# Editing an antibody Fv against ChaB

The target is the cation transport regulator ChaB from Amycolatopsis: MSKPVEPRTLRDAHEIATERLPAPDANPSVWLAFRQANARMYEKVADVDRGHHHEALYWAGYERRKAGEVSAQIQGGKSKSE

The starting binder is an antibody Fv: VH: QVELVQSGAEVKKPGESLKISCKGSGYTFTNYRIGWVRQAPGKGLEWMGEILPNIGDTEYSPSFQGQVTISADKSISTAYLQWSSLKASDTAMYYCARGWDPSTGDYYWGQGTLVTVSS VL: DIALTQPASVSGSPGQSITISCTGTSSPIGIYMDFSWYQQHPGKAPKLMIYETSHRPSGVSNRFSGSKSGNTASLTISGLQAEDEADYYCSSYIFPRRTMVFGGGTKLTVL

The predicted pose of the binder on its target:
């Protein structure tokens, strides 16, 4: 199998995330997959785009937090407390 | 403790150049973006752009692209905002601000630099 | 072409709750669905009150809360106090260029 195409810069990762943005009313499972894929993407970018390492890790964590919120919504979970 | 200290107030004439500074301390300067925000007298906040000092990665608001230069000297933990030719409409308070720490939400502003451009 | 629209002013009495709205223009590529809120007292630099729509920085009173519905963010201040009188700005990042935009600001008056 060929390796997945991966962005090598944080800017390219942001572009990919923007291009893949689901419709606002898309099924929550589509949103979850989107957030999870973004988190994996930003984690890998952090290792390749070393000048943006800290910032890429922030965005990986951000997408993981958003994925957790969507996952809780799917399970009928409670709103995340502030 | 995190601190952003800006250069002092400036009084200039149209057509003159100017470079104002923002010195960061109390944190790893190169890890955080420094943004510049304009506030004209009696007006709201306008984001001008930001820089990641580590590598000089710079983004500009479309409204300010080509109007100013944002730069940094990481050896002295200082970011800069620069005009090659000031206009009277550049009269404003200019703030630098450090991006927040994602783990604590901390976000820090400089004290501001008042720039007055008049004939 | 993304703007954040806030009411020019709101007012409330001490002890009441008030809400300031911030509405983004529709854009599939603009706002990443998160908002920040800043408080600015006259003559002072702005202070971050809310990030990621609903989170408070350390040291910000729990009287301040944030939420959103669709493209509209809300800042709610409960137990209104005289020191809450200030200007309030929302902001959001615009992707993929990671540019930021501020709302026009809302003047809160405490009567």
């Amino acid at each position: 199998m060929s390796k997945p195409v991966e962005p090598r810069t944080l800017r390219d990762a942001h572009e990919i995330a923007t291009e893949r943005l689901p419709a606002p009313d898309a099924n929550p499972s589509v949103w979850l997959a989107f957030r999870q894929a973004n988190a994996r993407m930003y984690e890998k970018v952090a290792d390749v785009d070393r000048g943006h390492h800290h910032e890429a890790l922030y965005w990986a964590g951000y997408e993981r937090r958003k994925a957790g919120e969507v996952s809780a919504q799917i399970q009928g979970g409670k709103s995340k407390s502030e | 403790q995190v601190e952003l200290v800006q250069s002092g107030a400036e009084v200039k004439k149209p057509g003159e150049s100017l470079k104002i500074s923002c010195k960061g301390s109390g944190y790893t300067f190169t890890n955080y973006r420094i943004g510049w925000v304009r506030q004209a007298p009696g007006k709201g906040l306008e984001w001008m752009g930001e820089i990641l000092p580590n590598i000089g990665d710079t983004e500009y608001s479309p409204s300010f692209q080509g109007q100013v230069t944002i730069s940094a000297d990481k050896s002295i933990s200082t970011a800069y905002l620069q005009w090659s030719s000031l206009k009277a409409s550049d009269t404003a308070m200019y703030y630098c601000a450090r991006g927040w720490d994602p783990s604590t939400g901390d976000y820090y502003w400089g004290q501001g630099t008042l720039v007055t451009v008049s004939s | 072409d993304i703007a954040l629209t806030q009411p020019a002013s709101v007012s409330g009495s001490p002890g009441q709750s008030i809400t300031i709205s911030c509405t983004g223009t529709s854009s599939p590529i603009g706002i990443y669905m998160d908002f920040s809120w800043y408080q600015q007292h006259p003559g002072k630099a702005p202070k971050l009150m809310i990030y990621e729509t609903s989170h408070r920085p350390s040291g910000v009173s729990n009287r301040f809360s944030g939420s959103k519905s669709g493209n509209t963010a809300s800042l709610t201040i409960s137990g209104l106090q005289a020191e809450d009188e200030a200007d309030y700005y929302c902001s959001s990042y615009i992707f993929p260029r990671r540019t930021m935009v501020f709302g026009g600001g809302t003047k809160l008056t405490v009567l």

The site on ChaB is mostly helical. One stretch supplies Leu10, Arg11, His14, Glu15 and Thr18, followed by the loop residues Leu21 and Pro24. Another loop carries Gly51 and His52 and leads into a helix bearing His54, Glu55, the aromatic Tyr58, Trp59 and Tyr62, and the charged Arg65, Lys66 and Glu69.

All structures and outcomes here come from computation, and none has been measured. Binder residues are marked HC (heavy chain) or LC (light chain) and numbered sequentially along each chain; unmarked residues belong to ChaB. Each design is compared with the parent, the best design up to that point.

## The light-chain loops and the region around His52

What does LC Tyr32Thr/Pro96Asn do? In the parent, LC Tyr32 rests against Leu21 and Phe34 and hydrogen-bonds to Glu63, with a backbone hydrogen bond to Tyr62. LC Pro96 lies against His14 and Glu15.

Prediction: The design is a poorer predicted binder. LC Thr32 keeps only Leu21, LC Asn96 grazes His14 and Thr18, and LC Arg98 loses its salt bridge to Glu55. Reduced packing is a plausible cause.

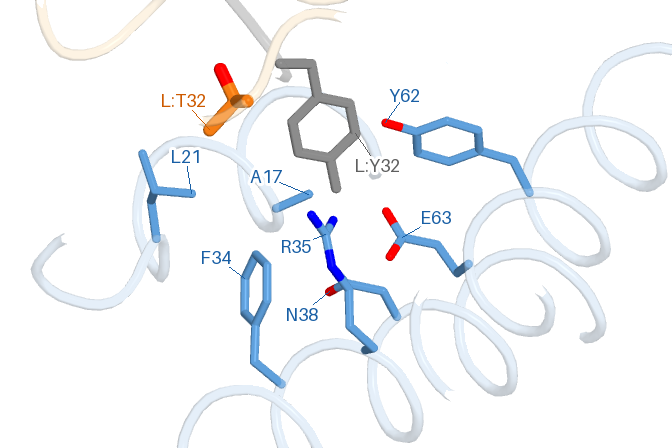
LC Tyr32Thr near Leu21, Phe34 and Glu63, with the old side chain gray, the new one orange and target residues blue. Throughout, dashed lines are the polar contacts of just the one model drawn; the text goes by what most predictions agree on, which may be fewer bonds.

How does HC Asp57Ala with LC Asp34Thr/Ser54Thr fare? HC Asp57 hydrogen-bonds to His52. LC Asp34 touches and hydrogen-bonds to Tyr62 and forms a salt bridge with Lys66, while LC Ser54 has no lasting contact.

Prediction: The modelled interface deteriorates sharply. HC Ala57 lets go of His52, LC Thr34 merely leans on Tyr62, and LC Thr54 stays unengaged. Removing the carboxylates, and their polar bonds with them, probably explains the drop.

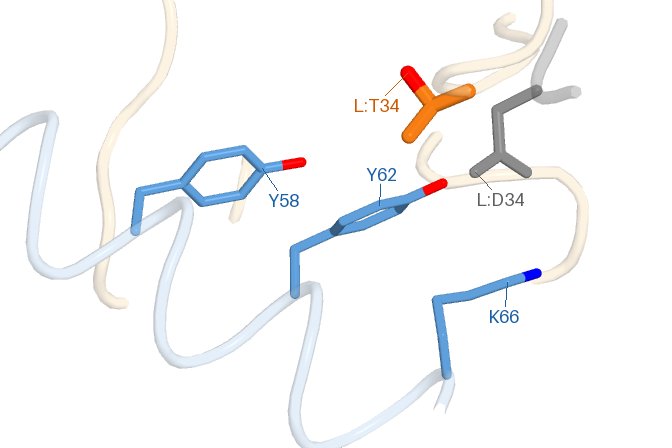
LC Asp34Thr beside Tyr58, Tyr62 and Lys66.

What follows from LC Tyr32Asp/Thr53Asp? These edits replace the ring that meets Leu21 and Phe34, and a threonine with no regular partner.

Prediction: Binding is much less likely, by the model. The binder shifts, and LC Asp34 loses its hydrogen bond to Tyr62. LC Asp32 gains a backbone hydrogen bond with Lys66, but the new aspartates sit near Glu69, which suggests repulsion between negative charges.

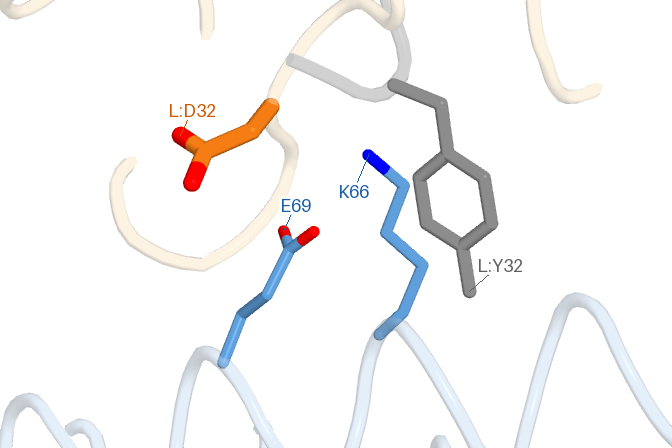
LC Tyr32Asp near Lys66 and Glu69, with the old binder overlaid on the new pose.

What about HC Leu52His with LC Glu52Ile? HC Leu52 sits against His52. LC Glu52 hydrogen-bonds to Tyr58, touches Tyr62 and forms a salt bridge with Arg65.

Prediction: The pair is predicted to be very harmful. The model cannot place the binder reliably, so new contacts are unknown. Isoleucine cannot reproduce the glutamate's polar bonds, which may be part of the reason.

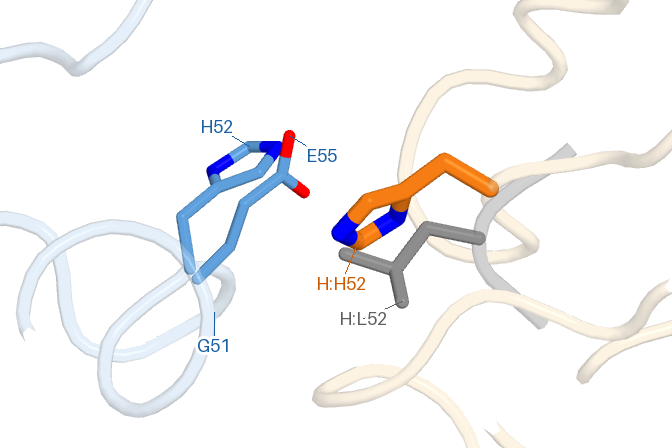
HC Leu52His with Gly51, His52 and Glu55.

How does the interface respond to HC Trp100Leu with LC Ile29Leu/Glu52Gln? HC Trp100 only brushes Tyr58, LC Ile29 rests on Thr18, and LC Glu52 pairs with Arg65.

Prediction: The modelled interface deteriorates. HC Leu100 settles against Tyr58, but LC Leu29 only skims Thr18 and Leu21. LC Gln52 touches and hydrogen-bonds to Arg65, and this neutral contact may be a poor substitute for the salt bridge.

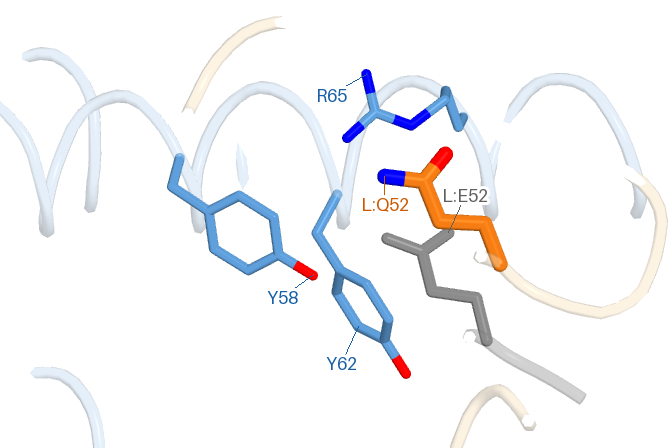
LC Glu52Gln beside Tyr58, Tyr62 and Arg65.

What happens with HC Arg33Pro/Asn54Val and LC Ser54Asn? HC Arg33 forms a salt bridge with Glu55, HC Asn54 hydrogen-bonds to the backbone of Gly51, and LC Ser54 has no settled partner.

Prediction: This is a far poorer predicted binder, with no dependable placement on ChaB. Neither proline nor valine can make the old side-chain bonds, and proline may also distort its loop.

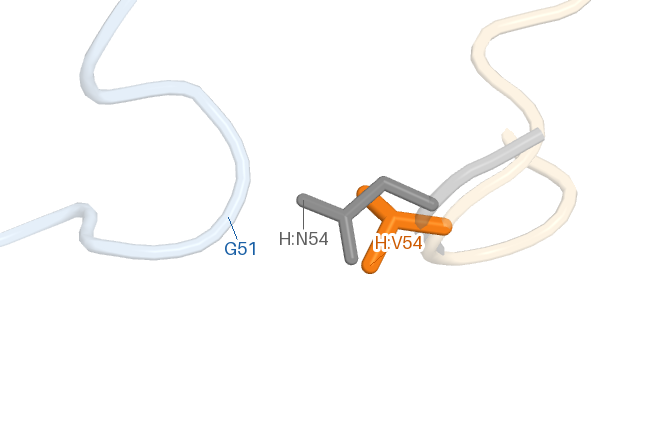
HC Asn54Val near Gly51, with the variant overlaid on the parent's pose.

## The helical face and its edges

What is the effect of HC Asn31Asp with LC Tyr32His? HC Asn31 hardly reaches His54, while LC Tyr32 contacts Leu21, Phe34, Tyr62 and Glu63.

Prediction: The edits are predicted to be harmless but bring no clear gain, so the parent stays. HC Asp31 meets His54 with a hydrogen bond. LC His32 hydrogen-bonds to Tyr42 and lies against Trp59 and Tyr62. These contacts may offset those lost with the tyrosine.

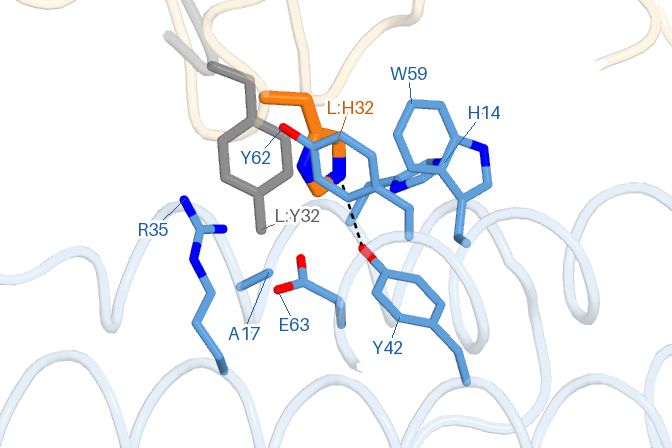
LC Tyr32His among Tyr42, Trp59, Tyr62 and Glu63.

And HC Pro102Gly with LC Tyr32His/Arg98Phe? HC Pro102 rests on Tyr58, and LC Tyr32 on Leu21 and Phe34. LC Arg98 touches His14 and forms a salt bridge with Glu55.

Prediction: The design is about as likely to bind as the parent, by the model, and is not kept. HC Gly102 grazes Tyr58, LC His32 holds Leu21, and LC Phe98 meets His14 and Trp59. Aromatic packing may compensate for the missing salt bridge.

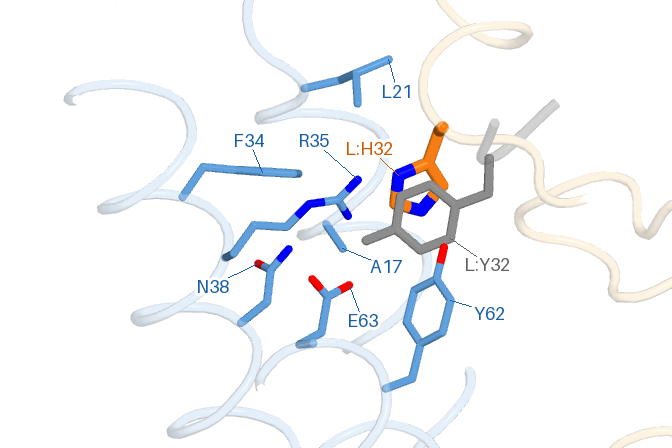
LC Tyr32His with Leu21, Phe34, Tyr62 and Glu63.

Where does HC Glu59Arg with LC Ile29Phe/Glu52Arg lead? HC Glu59 lightly touches Arg11, LC Ile29 lies on Thr18, and LC Glu52 pairs with Arg65.

Prediction: By the model, binding becomes far less likely, and no reliable arrangement emerges. The new arginines would face Arg11 and Arg65, so repulsion is a reasonable inference, though the bulkier LC Phe29 could contribute.

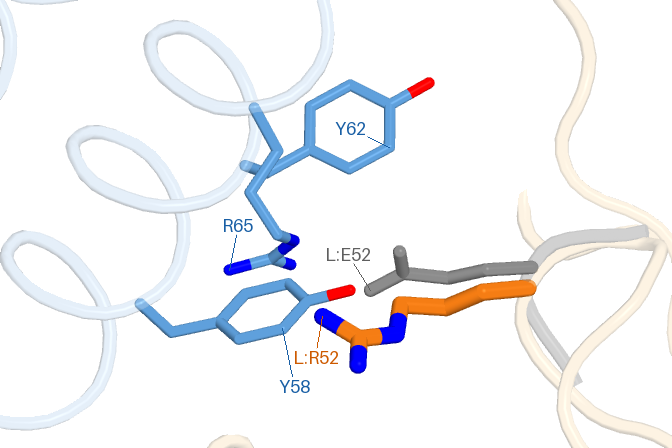
LC Glu52Arg near Tyr58, Tyr62 and Arg65, with the variant overlaid on the parent's pose.

What comes of HC Asp57Glu/Thr104Gln with LC Arg98Phe? HC Asp57 hydrogen-bonds to His52, HC Thr104 makes no lasting contact, and LC Arg98 meets His14 and Glu55.

Prediction: The modelled interface improves, and this design becomes the parent. The longer HC Glu57 keeps the hydrogen bond and also presses against His52, while HC Gln104 remains unengaged. LC Phe98 lies against His14 and Trp59, which LC Phe95 gives up. Closer packing may help, but no edit can be credited alone, and LC Arg98Phe also appears in an earlier neutral design.

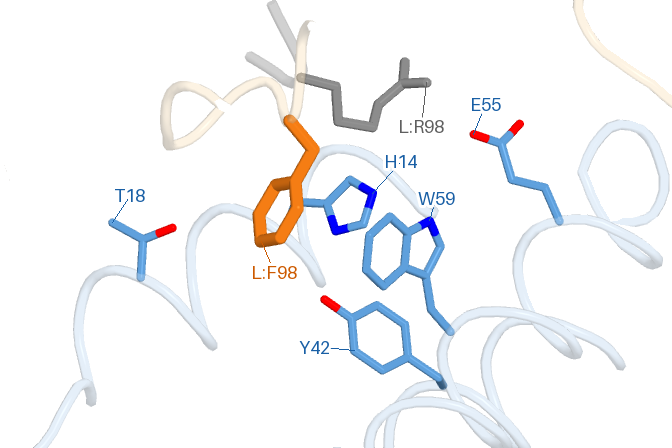
LC Arg98Phe beside His14, Glu55 and Trp59.

## Around Gly51, Glu55 and the Tyr62–Lys66 patch

How does this parent take HC Leu52Arg with LC Glu52Gln? HC Leu52 now only skims Gly51, His52 and Glu55, and LC Glu52 retains its salt bridge to Arg65.

Prediction: The combination is predicted to be very harmful, leaving the binder without a trustworthy position. Losing the charge opposite Arg65 is again a suspect, and the long HC Arg52 may also fit badly.

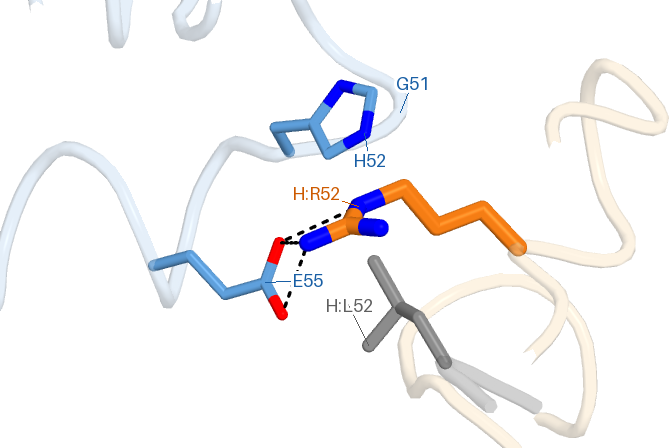
HC Leu52Arg with Gly51, His52 and Glu55.

What does HC Arg33Ile with LC Tyr32Leu/Glu52Asn change? HC Arg33 pairs with Glu55, and LC Glu52 with Arg65. LC Tyr32 now contacts Leu21, Phe34, Arg35 and Glu63.

Prediction: The result is a much poorer predicted binder, too uncertainly placed for contacts to be read. Removing salt bridges from the heavy and light chains together probably leaves too little to orient it.

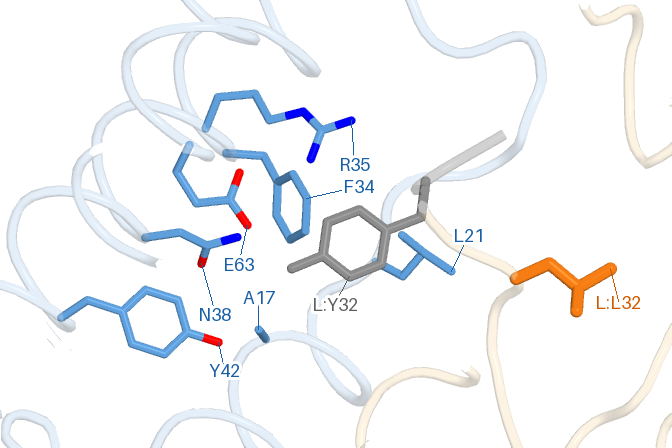
LC Tyr32Leu near Leu21, Phe34, Arg35 and Glu63, with the variant overlaid on the parent's pose.

How about LC Ile31Arg/Asp34Ser? LC Ile31 nestles against Pro24 and Trp31, while LC Asp34 bonds to Tyr62 and Lys66.

Prediction: The design is less likely to bind, by the model. LC Arg31 lies on Leu21, LC Tyr32 leaves Leu21 and Phe34, and HC Glu59 loses a salt bridge to Arg11. LC Ser34 touches Tyr62 without the aspartate's polar bonds. Lost charge pairing and disturbed packing could each matter.

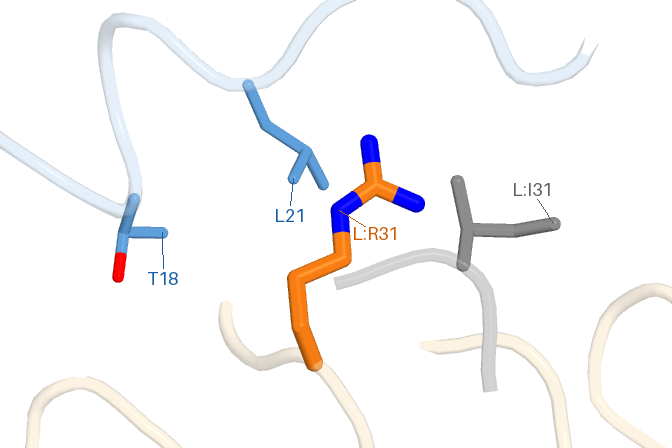
LC Ile31Arg near Thr18 and Leu21, with the old binder overlaid on the new pose.

What results from HC Ile55His with LC Pro96Leu? HC Ile55 covers Gly51, and LC Pro96 now sits against Glu15 and Thr18.

Prediction: The pair is predicted to be harmful. The new residues keep the same partners, while LC Phe98 trades Trp59 for Arg11 and LC Phe95 regains His14 and Trp59. The contacts do not clearly explain the decline.

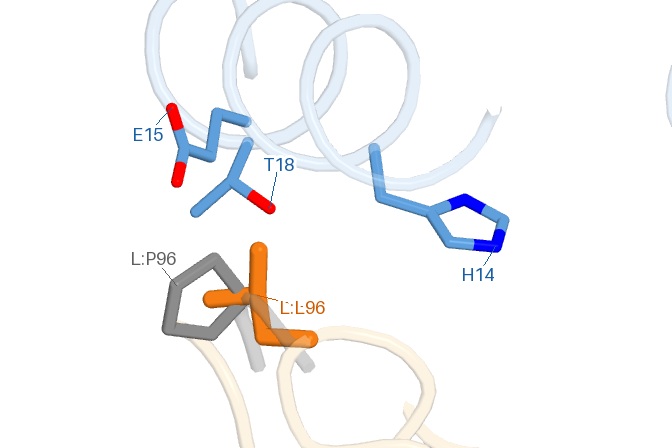
LC Pro96Leu beside His14, Glu15 and Thr18.

How does HC Tyr32His with LC Asp34Asn/Arg97Lys compare? HC Tyr32 has no lasting contact in this parent, LC Asp34 bonds to Tyr62 and Lys66, and LC Arg97 lies near the similarly charged Arg11.

Prediction: The modelled interface deteriorates. HC His32 stays unengaged, and LC Lys97 brushes Arg11. LC Asn34 touches Tyr62 but lacks the hydrogen bonding and the Lys66 salt bridge. Because asparagine is close to aspartate in size, the missing charge is the likely problem.

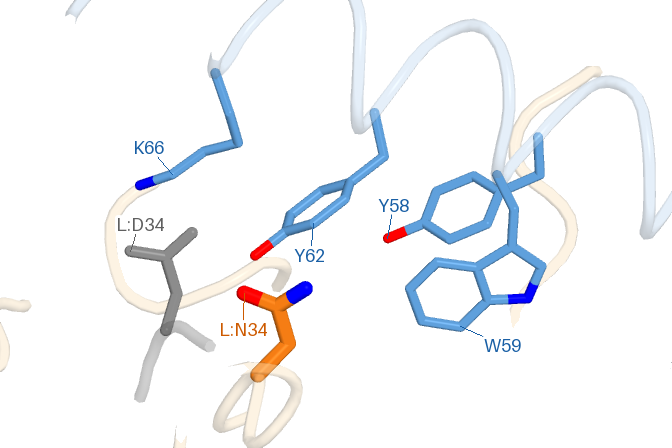
LC Asp34Asn with Tyr58, Trp59, Tyr62 and Lys66.

## The heavy-chain loops and the region around His14

What happens with HC Leu52Ser/Glu57Tyr and LC Pro96His? HC Leu52 grazes Gly51, His52 and Glu55, HC Glu57 hydrogen-bonds to His52, and LC Pro96 meets Glu15 and Thr18.

Prediction: This design is much less likely to bind, by the model. HC Tyr57 touches His52 without a hydrogen bond, HC Ser52 remains marginal, and LC His96 only brushes Arg11. HC Asn54 also loses its bond to the Gly51 backbone, suggesting a looser hold on that loop.

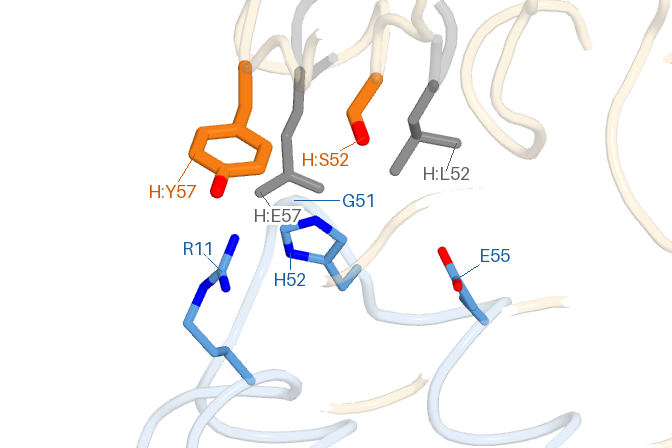
HC Leu52Ser/Glu57Tyr with Arg11, Gly51, His52 and Glu55.

And HC Ile55Tyr/Glu57Ala with LC Asp34Asn? HC Ile55 rests on Gly51, HC Glu57 bonds to His52, and LC Asp34 to Tyr62 and Lys66.

Prediction: Together the edits are predicted to be severely harmful, and the model finds no convincing placement. Loss of the acids facing His52 and Lys66 is a likely cause, as in the earlier design that removes them.

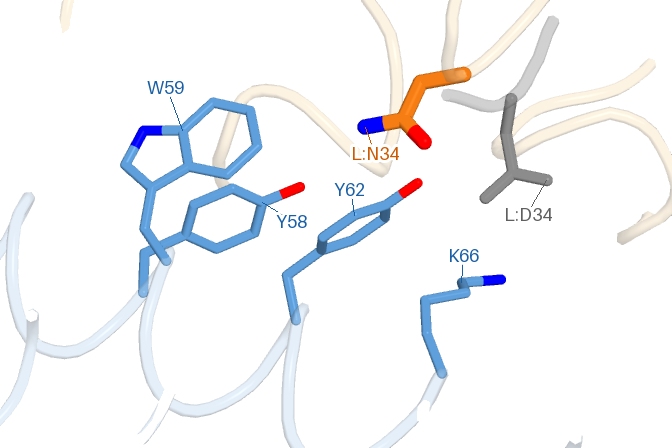
LC Asp34Asn near Tyr62 and Lys66, with the variant overlaid on the parent's pose.

What does HC Pro102Gly with LC Phe95Pro do? HC Pro102 lies against Tyr58, and LC Phe95 against Thr18.

Prediction: The design is a better predicted binder and becomes the parent. LC Pro95 fits against His14 and Trp59, while LC Phe98 leaves Trp59. HC Gly102 hardly reaches Tyr58, but HC Gln104 now lies on Tyr58 and Trp59, and LC Glu52 regains its hydrogen bond to Tyr58. The loops may settle better around these rings, though neither edit is tested alone.

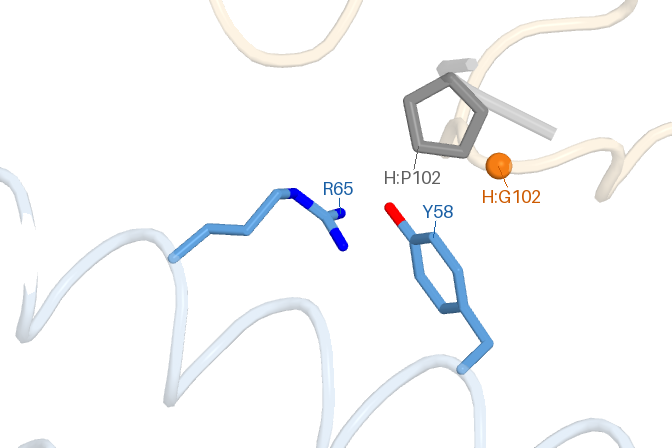
HC Pro102Gly near Tyr58 and Arg65.

## The whole interface

The best design carries HC Asp57Glu/Pro102Gly/Thr104Gln and LC Phe95Pro/Arg98Phe. It is a far better predicted binder than the start, and its interface is modelled with confidence.

Its sequence is: VH: QVELVQSGAEVKKPGESLKISCKGSGYTFTNYRIGWVRQAPGKGLEWMGEILPNIGETEYSPSFQGQVTISADKSISTAYLQWSSLKASDTAMYYCARGWDGSQGDYYWGQGTLVTVSS VL: DIALTQPASVSGSPGQSITISCTGTSSPIGIYMDFSWYQQHPGKAPKLMIYETSHRPSGVSNRFSGSKSGNTASLTISGLQAEDEADYYCSSYIPPRFTMVFGGGTKLTVL

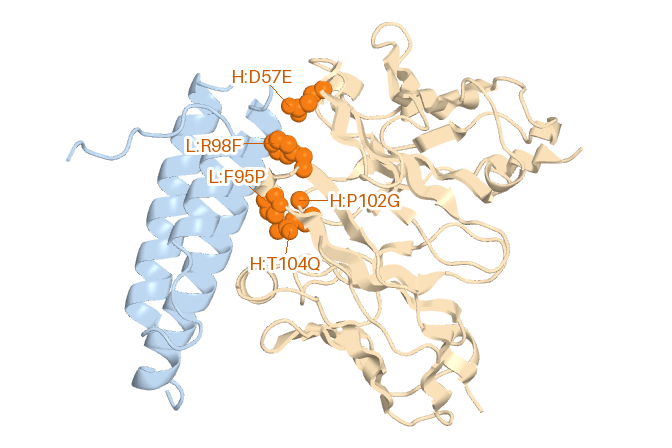
The final complex, with ChaB pale blue, the binder pale orange and the side chains that differ from the start as orange spheres.

What does ChaB want from a binder? The predictions favor complementary charges: LC Asp34 opposite Lys66, LC Glu52 opposite Arg65, HC Arg33 opposite Glu55 and HC Glu59 opposite Arg11. The light-chain acids also hydrogen-bond to Tyr62 and Tyr58, respectively. At the Gly51–His52 loop, the predictions favor an acid at HC 57 that can hydrogen-bond to His52, with the nonpolar HC Ile55 over Gly51.

They also favor close packing across the helices. HC Gln104 covers Tyr58 and Trp59, while the rings of LC Tyr93, LC Pro95, LC Pro96 and LC Phe98 together cover Leu10, Arg11, His14 and Trp59. At the edge, LC Ile31 meets Pro24 and LC Tyr32 meets Leu21, with histidine apparently tolerated at LC 32.

The predictions argue against neutralizing or reversing those paired charges, placing acids near Glu69, losing the ring at LC 32, and replacing HC Leu52 or LC Pro96. Since every design combines edits, the firmest lessons are the recurring ones, especially keeping the acids at LC 34, LC 52 and HC 57.